Engineer: An arginine in one of the target's loops sits among side chains from both antibody chains. What are we looking at?

The target, an MFS transporter from Actinomycetes, possibly just one domain: MHWPAPVMVLDPSASTGPVLVTVEYRVPADHADAFTDAMEAVGRSRLRTGALRWDLFRDGSQPDTYLEVFAVAPWEEHERQHSGRLTGYDRSAEEKARSLLDPGHPFKVSHYLPARRNSG

The starting antibody Fv: VH: EVQLVESGGGVVQPGGSLRLSCVASGFTVSKYNMNWVRQAPGKGLEWVAFVSHGRGKKYYAESVRGRFTISRDDSKNTVFLQMDSLRPEDTAIYYCAKEQHLLYGATFFALIYHWGQGTLVTVSS VL: QSALTQPASVSGSPGQSITISCTGTTSDVENFDYVSWYQQHPGKAPKAIIFDVSQRLSGISNRFSGSKFGNTASLTISGLQAEDEADYYCAAALDDYTWLFGGGTKVTVL

Folding the sequences together gives this model.
């Protein structure tokens, strides 16, 4: 299966403003601690590879629902300069976190652009 | 549109020097990882040198370490490869290549997406 | 020294499917999860066709597909056409700054 191009492809360094990325997860209660622990590695991976600010939240009204949130911005805004390349460690971290999800509820990725459109 | 135009290739004797230039347009060179990749006649691709976005950390293939220097002039949007102590085995087409950094879903990927057409360096007596 | 091993050549007739292998050593497995593929026609610069093992870049025909099993990535060209005659390279980032290319495979359309 191929991911549809190009709707999910963004070049952070060409962005004029930050893009907010959210990932909604459904996690069975007995996996909650393991999922939160696994997501720490995912967060480090996001930050190393291109994200600005990373947080994981639990839905206050639906405790099995988690929201990963991070901003995507040009490299010059990152606190630590690095190449931004993925490694097999990063892949393993994502796969571990995904293995803990409710298999009946696929995670959902959303991209939010700055609300103001191009001036002009 | 992204373009990379290499220049500065030519014929040089062993032990000589050349400086290659890669003029970029359509993007700001300091915002991307930039690479030099070479291809000897009839041979495959060999990565040569890297300069990171931002502060410009530099790395080299072992075969050229100590002889080649990559650099970037942000005011001219240009990447350079200074090649000293050239050897016959350095004979190749030298490509300047822009590393693309992509967000696909929630995951960031890197690949060499944009390539120049190359400049030929011939090292012979 | 790390290496990505490809066959020197592969040939097929128009309409057939061919597969190009790219095998890394076990020391390269960590970065091999993000193999990319490049097509190079004679006299031209390389062109990226696939990233992240199997993801086709925009504008690349669905006749090109990629997969990986263990330390071997594969590029398959189905419905082989004359314009597919080119050299093909796999590549992987070994670490934060180094790219490793396979030796290249010449595809001949008979």
């Amino acid at each position: 299966m191929h991911w549809p191009a190009p709707v999910m492809v963004l070049d952070p360094s060409a962005s004029t403003g930050p893009v907010l990325v959210t990932v909604e997860y459904r996690v069975p209660a007995d996996h909650a601690d393991a999922f939160t622990d696994a997501m720490e590695a995912v967060g480090r991976s996001r930050l190393r590879t291109g994200a600005l600010r990373w947080d994981l939240f639990r839905d206050g009204s639906q405790p099995d629902t988690y929201l990963e949130v991070f901003a995507v911005a040009p490299w010059e805004e990152h606190e630590r300069q690095h190449s931004g390349r993925l490694t097999g460690y990063d892949r393993s971290a994502e796969e571990k976190a995904r293995s803990l999800l409710d298999p009946g509820h696929p995670f959902k990725v959303s991209h939010y652009l700055p609300a103001r459109r191009n001036s002009g | 549109e992204v373009q990379l135009v290499e220049s500065g290739g030519g014929v040089v004797q062993p032990g000589g020097s050349l400086r290659l230039s890669c003029v970029a347009s359509g993007f700001t060179v300091s915002k991307y990882n930039m690479n030099w990749v070479r291809q000897a006649p009839g041979k495959g691709l060999e990565w040569v040198a890297f300069v990171s976005h931002g502060r410009g950390k530099k790395y080299y293939a072992e075969s050229v370490r100590g002889r080649f220097t990559i650099s970037r002039d942000d005011s001219k949007n240009t990447v350079f490869l200074q090649m000293d102590s050239l050897r016959p085995e350095d004979t190749a087409i030298y490509y300047c290549a822009k590393e693309q950094h992509l967000l696909y879903g929630a995951t960031f990927f890197a690949l060499i997406y944009h390539w120049g057409q190359g400049t030929l360096v011939t090292v012979s007596s | 020294q790390s290496a990505l091993t490809q066959p020197a050549s592969v040939s097929g007739s128009p309409g057939q499917s061919i597969t190009i292998s790219c095998t890394g050593t076990t020391s390269d497995v960590e970065n091999f999860d993000y193999v990319s593929w490049y097509q190079q026609h004679p006299g031209k610069a390389p062109k990226a066709i696939i990233f992240d093992v199997s993801q086709r870049l925009s504008g690349i025909s669905n006749r090109f597909s990629g997969s990986k099993f263990g330390n071997t990535a594969s590029l398959t060209i189905s419905g082989l056409q004359a314009e597919d005659e080119a050299d093909y390279y796999c590549a992987a980032a070994l670490d934060d700054y180094t790219w490793l290319f396979g030796g290249g495979t010449k595809v001949t359309v008979l």

Analyst: That is R85, which forms a salt bridge with HC E99 and lies against HC F50 and LC W99. HC and LC mark the binder's heavy and light chains, each numbered sequentially; unlabelled residues are the target's. All structures and binding changes here come from a model's assessment of each variant, not from measurement.

Engineer: Does the HC F108L, LC D33S variant hold the target more tightly?

Analyst: Seemingly yes, by the prediction, and it becomes the reference, our best so far. In CDR-H3, HC L108 keeps P12 and G50 but gives up T49, A51, F70 and V72. LC S33 retains the aspartate's contacts with R91. The shorter contact list doesn't explain the gain, and this design cannot separate the mutations.

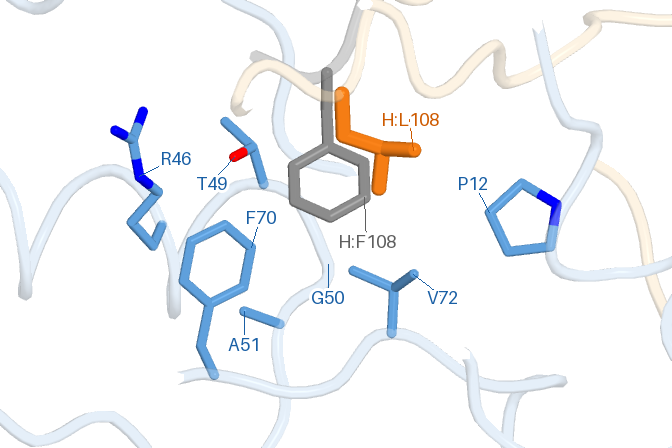
HC F108L near P12, G50 and F70, with the old side chain gray, the new one orange and target residues blue. Here and below, any dashes link polar atoms that lie close in one sampled model; some don't hold up in repeat predictions, and the text doesn't count them.

Engineer: Do HC Y104F and LC Y34F weaken or strengthen the grip?

Analyst: Neither; the modelled grip is essentially unchanged, so the reference stays. HC F104 trades V9 for P6. LC F34 loses the hydrogen bond to R91's backbone but still rests against L86, T87 and R91, suggesting the hydroxyl is dispensable.

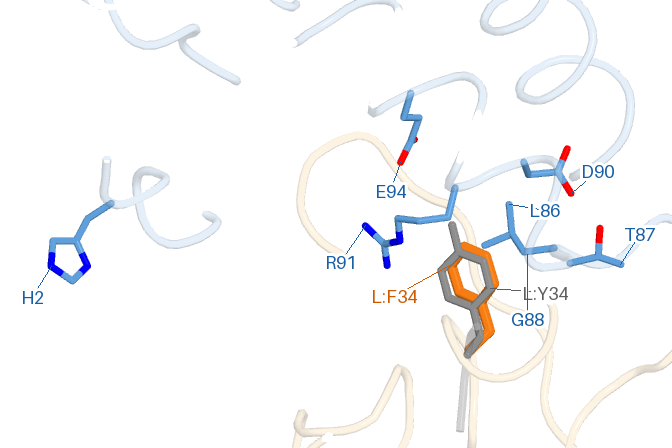
LC Y34F with L86, T87 and R91.

Engineer: Say whether HC R55G with HC H101F raises binding.

Analyst: It doesn't; predicted binding is flat, and neither is kept. HC position 55 has no steady contact either way. HC F101 settles against P12, V72 and W75, where histidine only grazed the surface, yet that extra packing brings no net benefit.

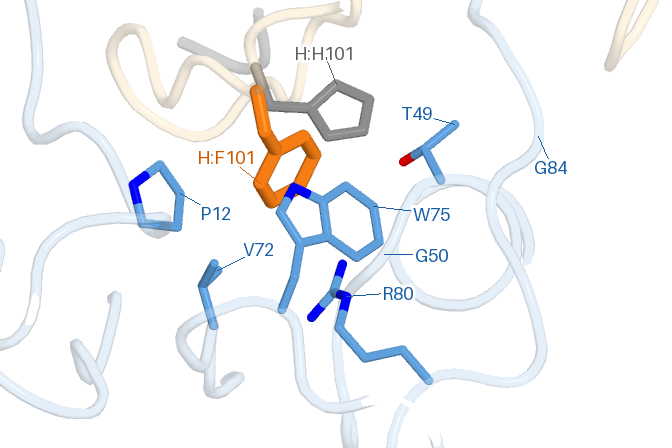
HC H101F with P12, V72 and W75.

Engineer: Does HC T107H give a tighter hold?

Analyst: It appears to in the model, and this is the new reference. Like threonine, histidine touches L86 and hydrogen-bonds to E94, but it also packs against E94 and W3. A larger polar ring probably fills this spot better, even though LC D52 loses its salt bridge with R91.

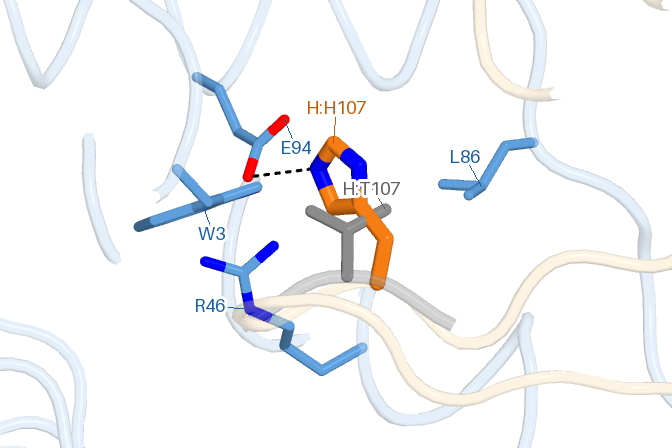
HC T107H with W3, L86 and E94.

Engineer: Which way do HC L103N and LC Y34L move the grip?

Analyst: They weaken it greatly in the prediction, so both are dropped. HC L103 paired its backbone with L10 and nestled among L10, V19, V21 and H111; asparagine reaches only V9. LC L34 loses R91. A polar amide probably suits that largely hydrophobic patch poorly, though either mutation could be responsible.

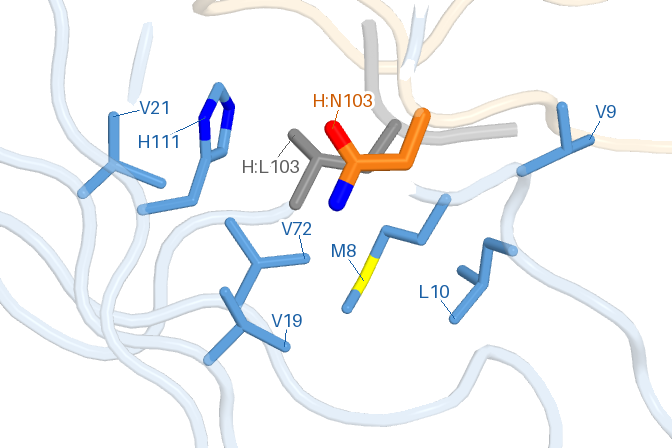
HC L103N with L10, V19, V21 and H111.

Engineer: Say whether HC H53D plus LC S54P raises binding.

Analyst: It does, as computed, and both enter the reference. In CDR-H2, histidine lay against W75 and H82. Aspartate keeps H82 and hydrogen-bonds to the side chain and backbone of S83, while HC T28 gains bonds to E76. LC position 54 has no steady contact before or after. The new bonds are a plausible cause, but proline could contribute indirectly.

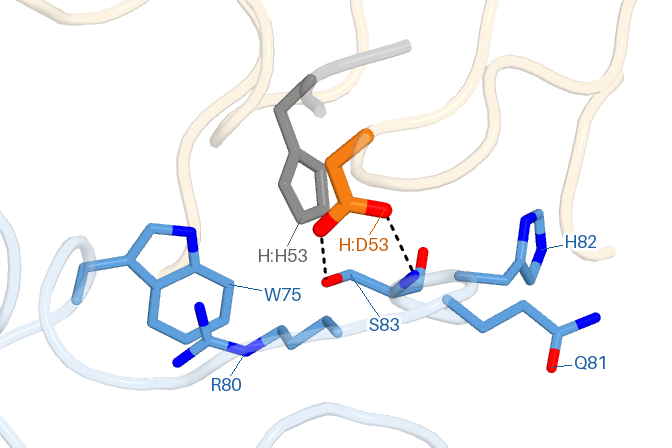
HC H53D with W75, H82 and S83.

Engineer: Does the HC L108P, LC D96S variant hold on more tightly?

Analyst: Seemingly not; its predicted grip loosens sharply, and the reference stands. HC L108 now covers T49, G50, A51 and V72, whereas proline keeps only T49. LC S96 forfeits the aspartate's salt bridge with R48, and the binder shifts. Lost packing, a constrained backbone and lost charge pairing could all contribute.

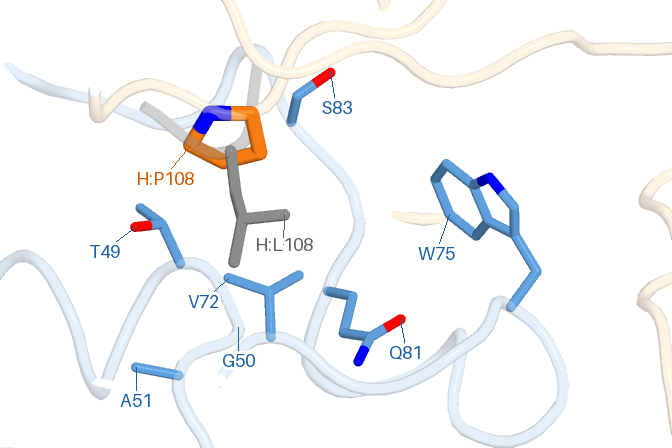
HC L108P with T49, G50, A51 and V72.

Engineer: Do HC T28A and HC Y32T strengthen or weaken the grip?

Analyst: They weaken the modelled grip considerably and are discarded. Both original CDR-H1 residues hydrogen-bonded to E76, and the tyrosine also leaned on S13 and W75. Alanine makes no steady contact and the new threonine just brushes W75, so this loop probably loses much of its purchase.

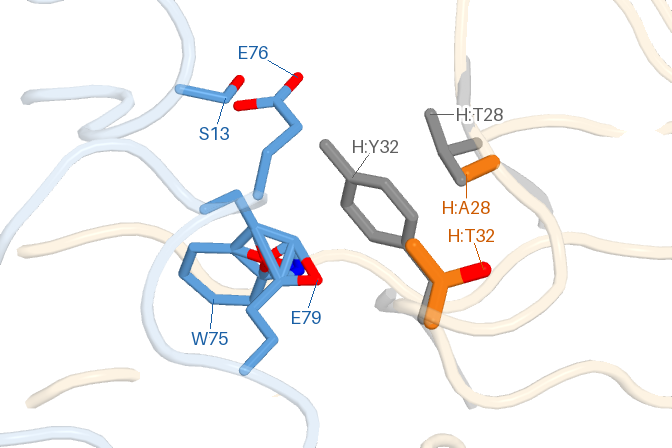
HC Y32T and HC T28A with S13, W75 and E76.

Engineer: Say whether HC L108F, on its own, raises binding.

Analyst: It doesn't; it lowers predicted binding, so leucine stays. Phenylalanine keeps leucine's partners and adds F70, but HC K31 loses its contacts with E76 and its salt bridge with E79. The bulkier ring may seat the binder less well elsewhere. This supports leucine having helped in the first design.

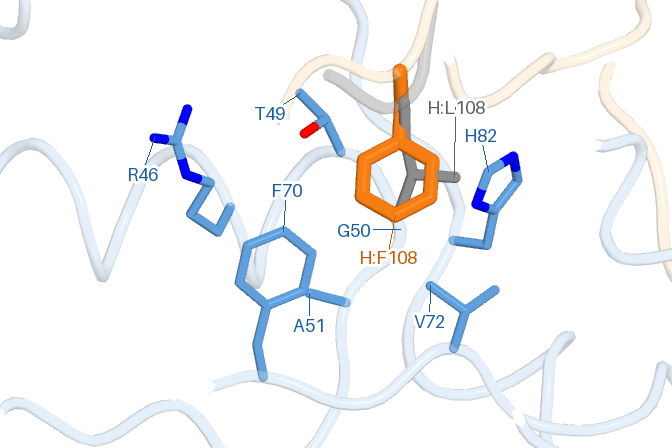
HC L108F with T49, A51, F70 and V72.

Engineer: Is the hold tighter with HC F50R and LC S33Q?

Analyst: Seemingly not; the computed hold is far looser, and neither is retained. HC F50 lay against H82 and R85, while arginine finds no steady partner. LC Q33 adds L86 alongside R91, and the binder shifts. Placing a positive charge near R85 may be the trouble, though it isn't tested alone.

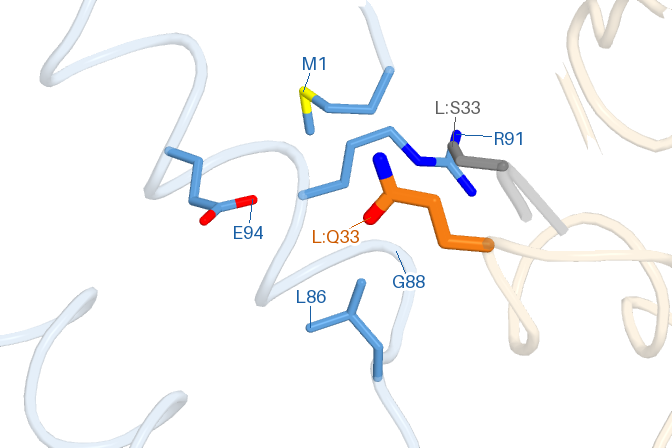
LC S33Q with L86 and R91.

Engineer: Does HC L103K weaken or strengthen the grip?

Analyst: It weakens the predicted grip drastically, so the reference is unchanged. The model cannot place this variant reliably, leaving no new contacts to interpret. Leucine sat among L10, V19 and V21, where burying a charge would be costly. That inference also fits the design with polar asparagine here.

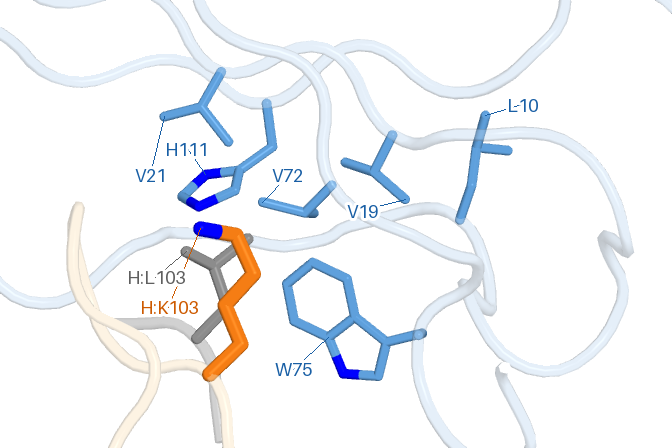
HC L103K with L10, V19, V21 and H111.

Engineer: Say whether HC N33T with HC L108Y raises binding.

Analyst: It doesn't; computed binding falls steeply, and both are left behind. HC T33 lacks asparagine's hydrogen bond to the S83 backbone. HC Y108 keeps G50 and V72 and reaches P12, but loses T49 and A51. An aromatic ring may again be too bulky, though the missing bond could matter as much.

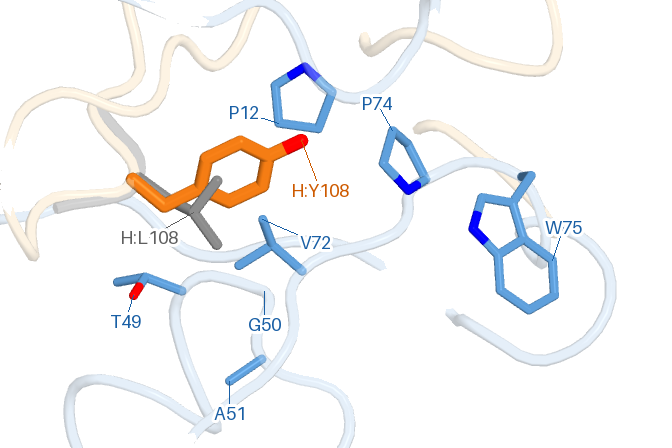
HC L108Y with P12, T49, G50, A51 and V72.

Engineer: Does the HC T28L, LC S33P variant hold more tightly?

Analyst: Seemingly not; its modelled grip stays similar, so we keep the reference. HC L28 preserves the backbone hydrogen bond to E76 and replaces the side-chain bond with packing. LC P33 adds T87 and G88 to its R91 contact. Threonine's hydroxyl thus looks replaceable, at least in this pairing.

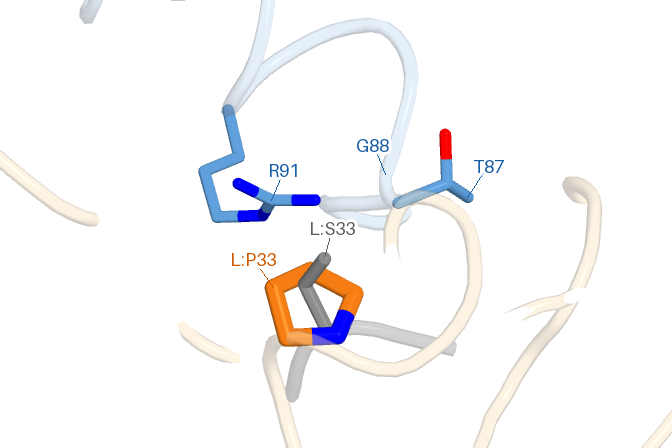
LC S33P with T87, G88 and R91.

Engineer: What does HC N33Y do to the grip?

Analyst: It weakens it greatly, the model predicts, and is not kept. Tyrosine loses the bond to S83's backbone and only skims S83, G84 and R85, while HC T28 lets go of E76. Since threonine also lost the S83 bond, asparagine's amide and reach seem well matched here.

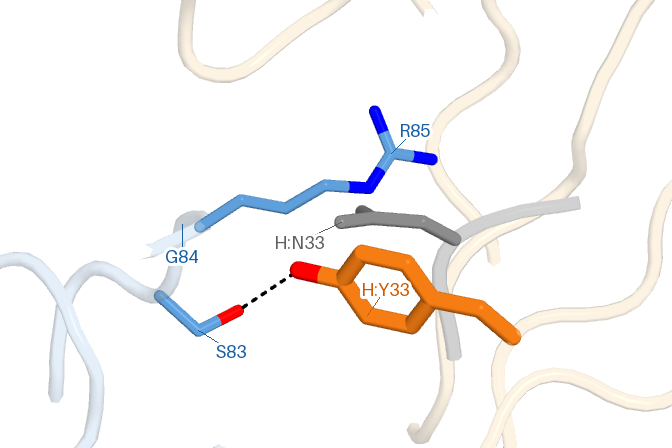
HC N33Y with S83, G84 and R85.

Engineer: Say whether HC F109L plus LC N31R raises binding.

Analyst: It doesn't; expected binding is level, and the reference remains. HC L109 touches L86 as phenylalanine did. LC R31 forms a hydrogen bond with G88, which asparagine hardly reached, but it runs between backbones and makes no use of the new charge.

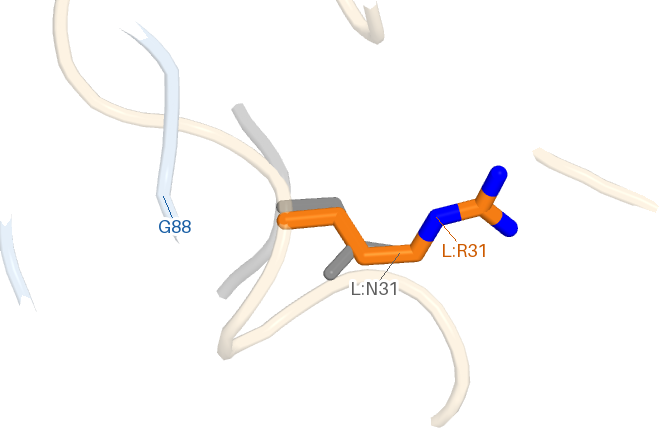
LC N31R with G88.

Engineer: Do HC R55N and LC W99L tighten the hold?

Analyst: Seemingly not; the predicted hold is much weaker, and both are dropped. HC N55 loses the Q81 contact that arginine has in this reference. LC L99 scarcely reaches R85, and the binder shifts. Tryptophan's broad ring probably supports R85 better than leucine can, but the two effects aren't separated.

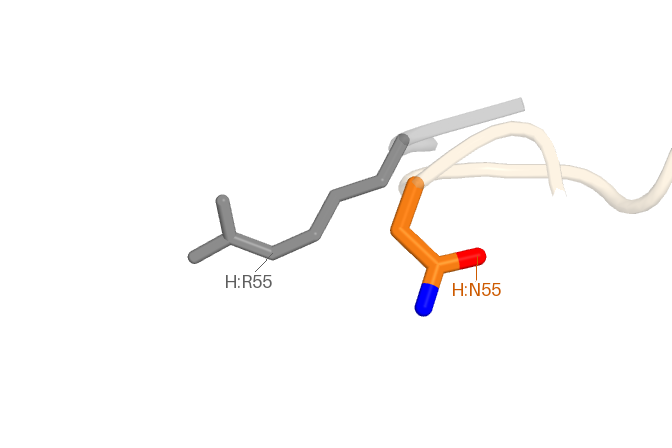
HC R55N, with the old binder laid onto the new pose and no target residue close enough to draw.

Engineer: Which design is best overall?

Analyst: The one carrying HC H53D, HC T107H, HC F108L, LC D33S and LC S54P. It is predicted to bind far better than the start, with a confidently modelled interface.

Its sequence: VH: EVQLVESGGGVVQPGGSLRLSCVASGFTVSKYNMNWVRQAPGKGLEWVAFVSDGRGKKYYAESVRGRFTISRDDSKNTVFLQMDSLRPEDTAIYYCAKEQHLLYGAHLFALIYHWGQGTLVTVSS VL: QSALTQPASVSGSPGQSITISCTGTTSDVENFSYVSWYQQHPGKAPKAIIFDVPQRLSGISNRFSGSKFGNTASLTISGLQAEDEADYYCAAALDDYTWLFGGGTKVTVL

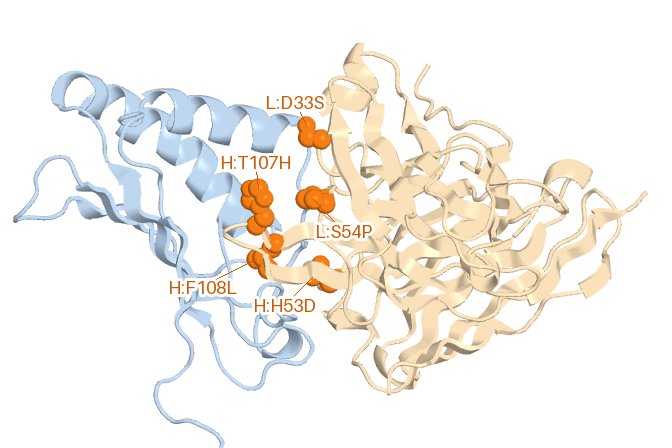
The final complex, with the target pale blue, the binder pale orange and side chains that differ from the start as orange spheres.

Engineer: So what does this target want from a binder?

Analyst: The predictions favor nonpolar CDR-H3 side chains of moderate size: HC L103 against L10, V19 and V21, and HC L108 against T49, G50, A51 and V72. Between them, HC H107 offers both packing and a hydrogen bond to E94. They also favor short polar groups facing S83, namely HC N33 and, less certainly, HC D53.

Evidence from paired mutations suggests keeping aromatic HC F50 and LC W99 around R85, HC Y32 beside W75 and E76, and acidic LC D96 opposite R48. LC position 33 and HC position 109 appear more tolerant.

The predictions argue against charge at HC 103, aromatic bulk at HC 33 or HC 108, and probably a polar amide at HC 103 or proline at HC 108. Extra contacts at one position are no guarantee of better predicted binding, especially when they come at the expense of CDR-H1's hold on E76.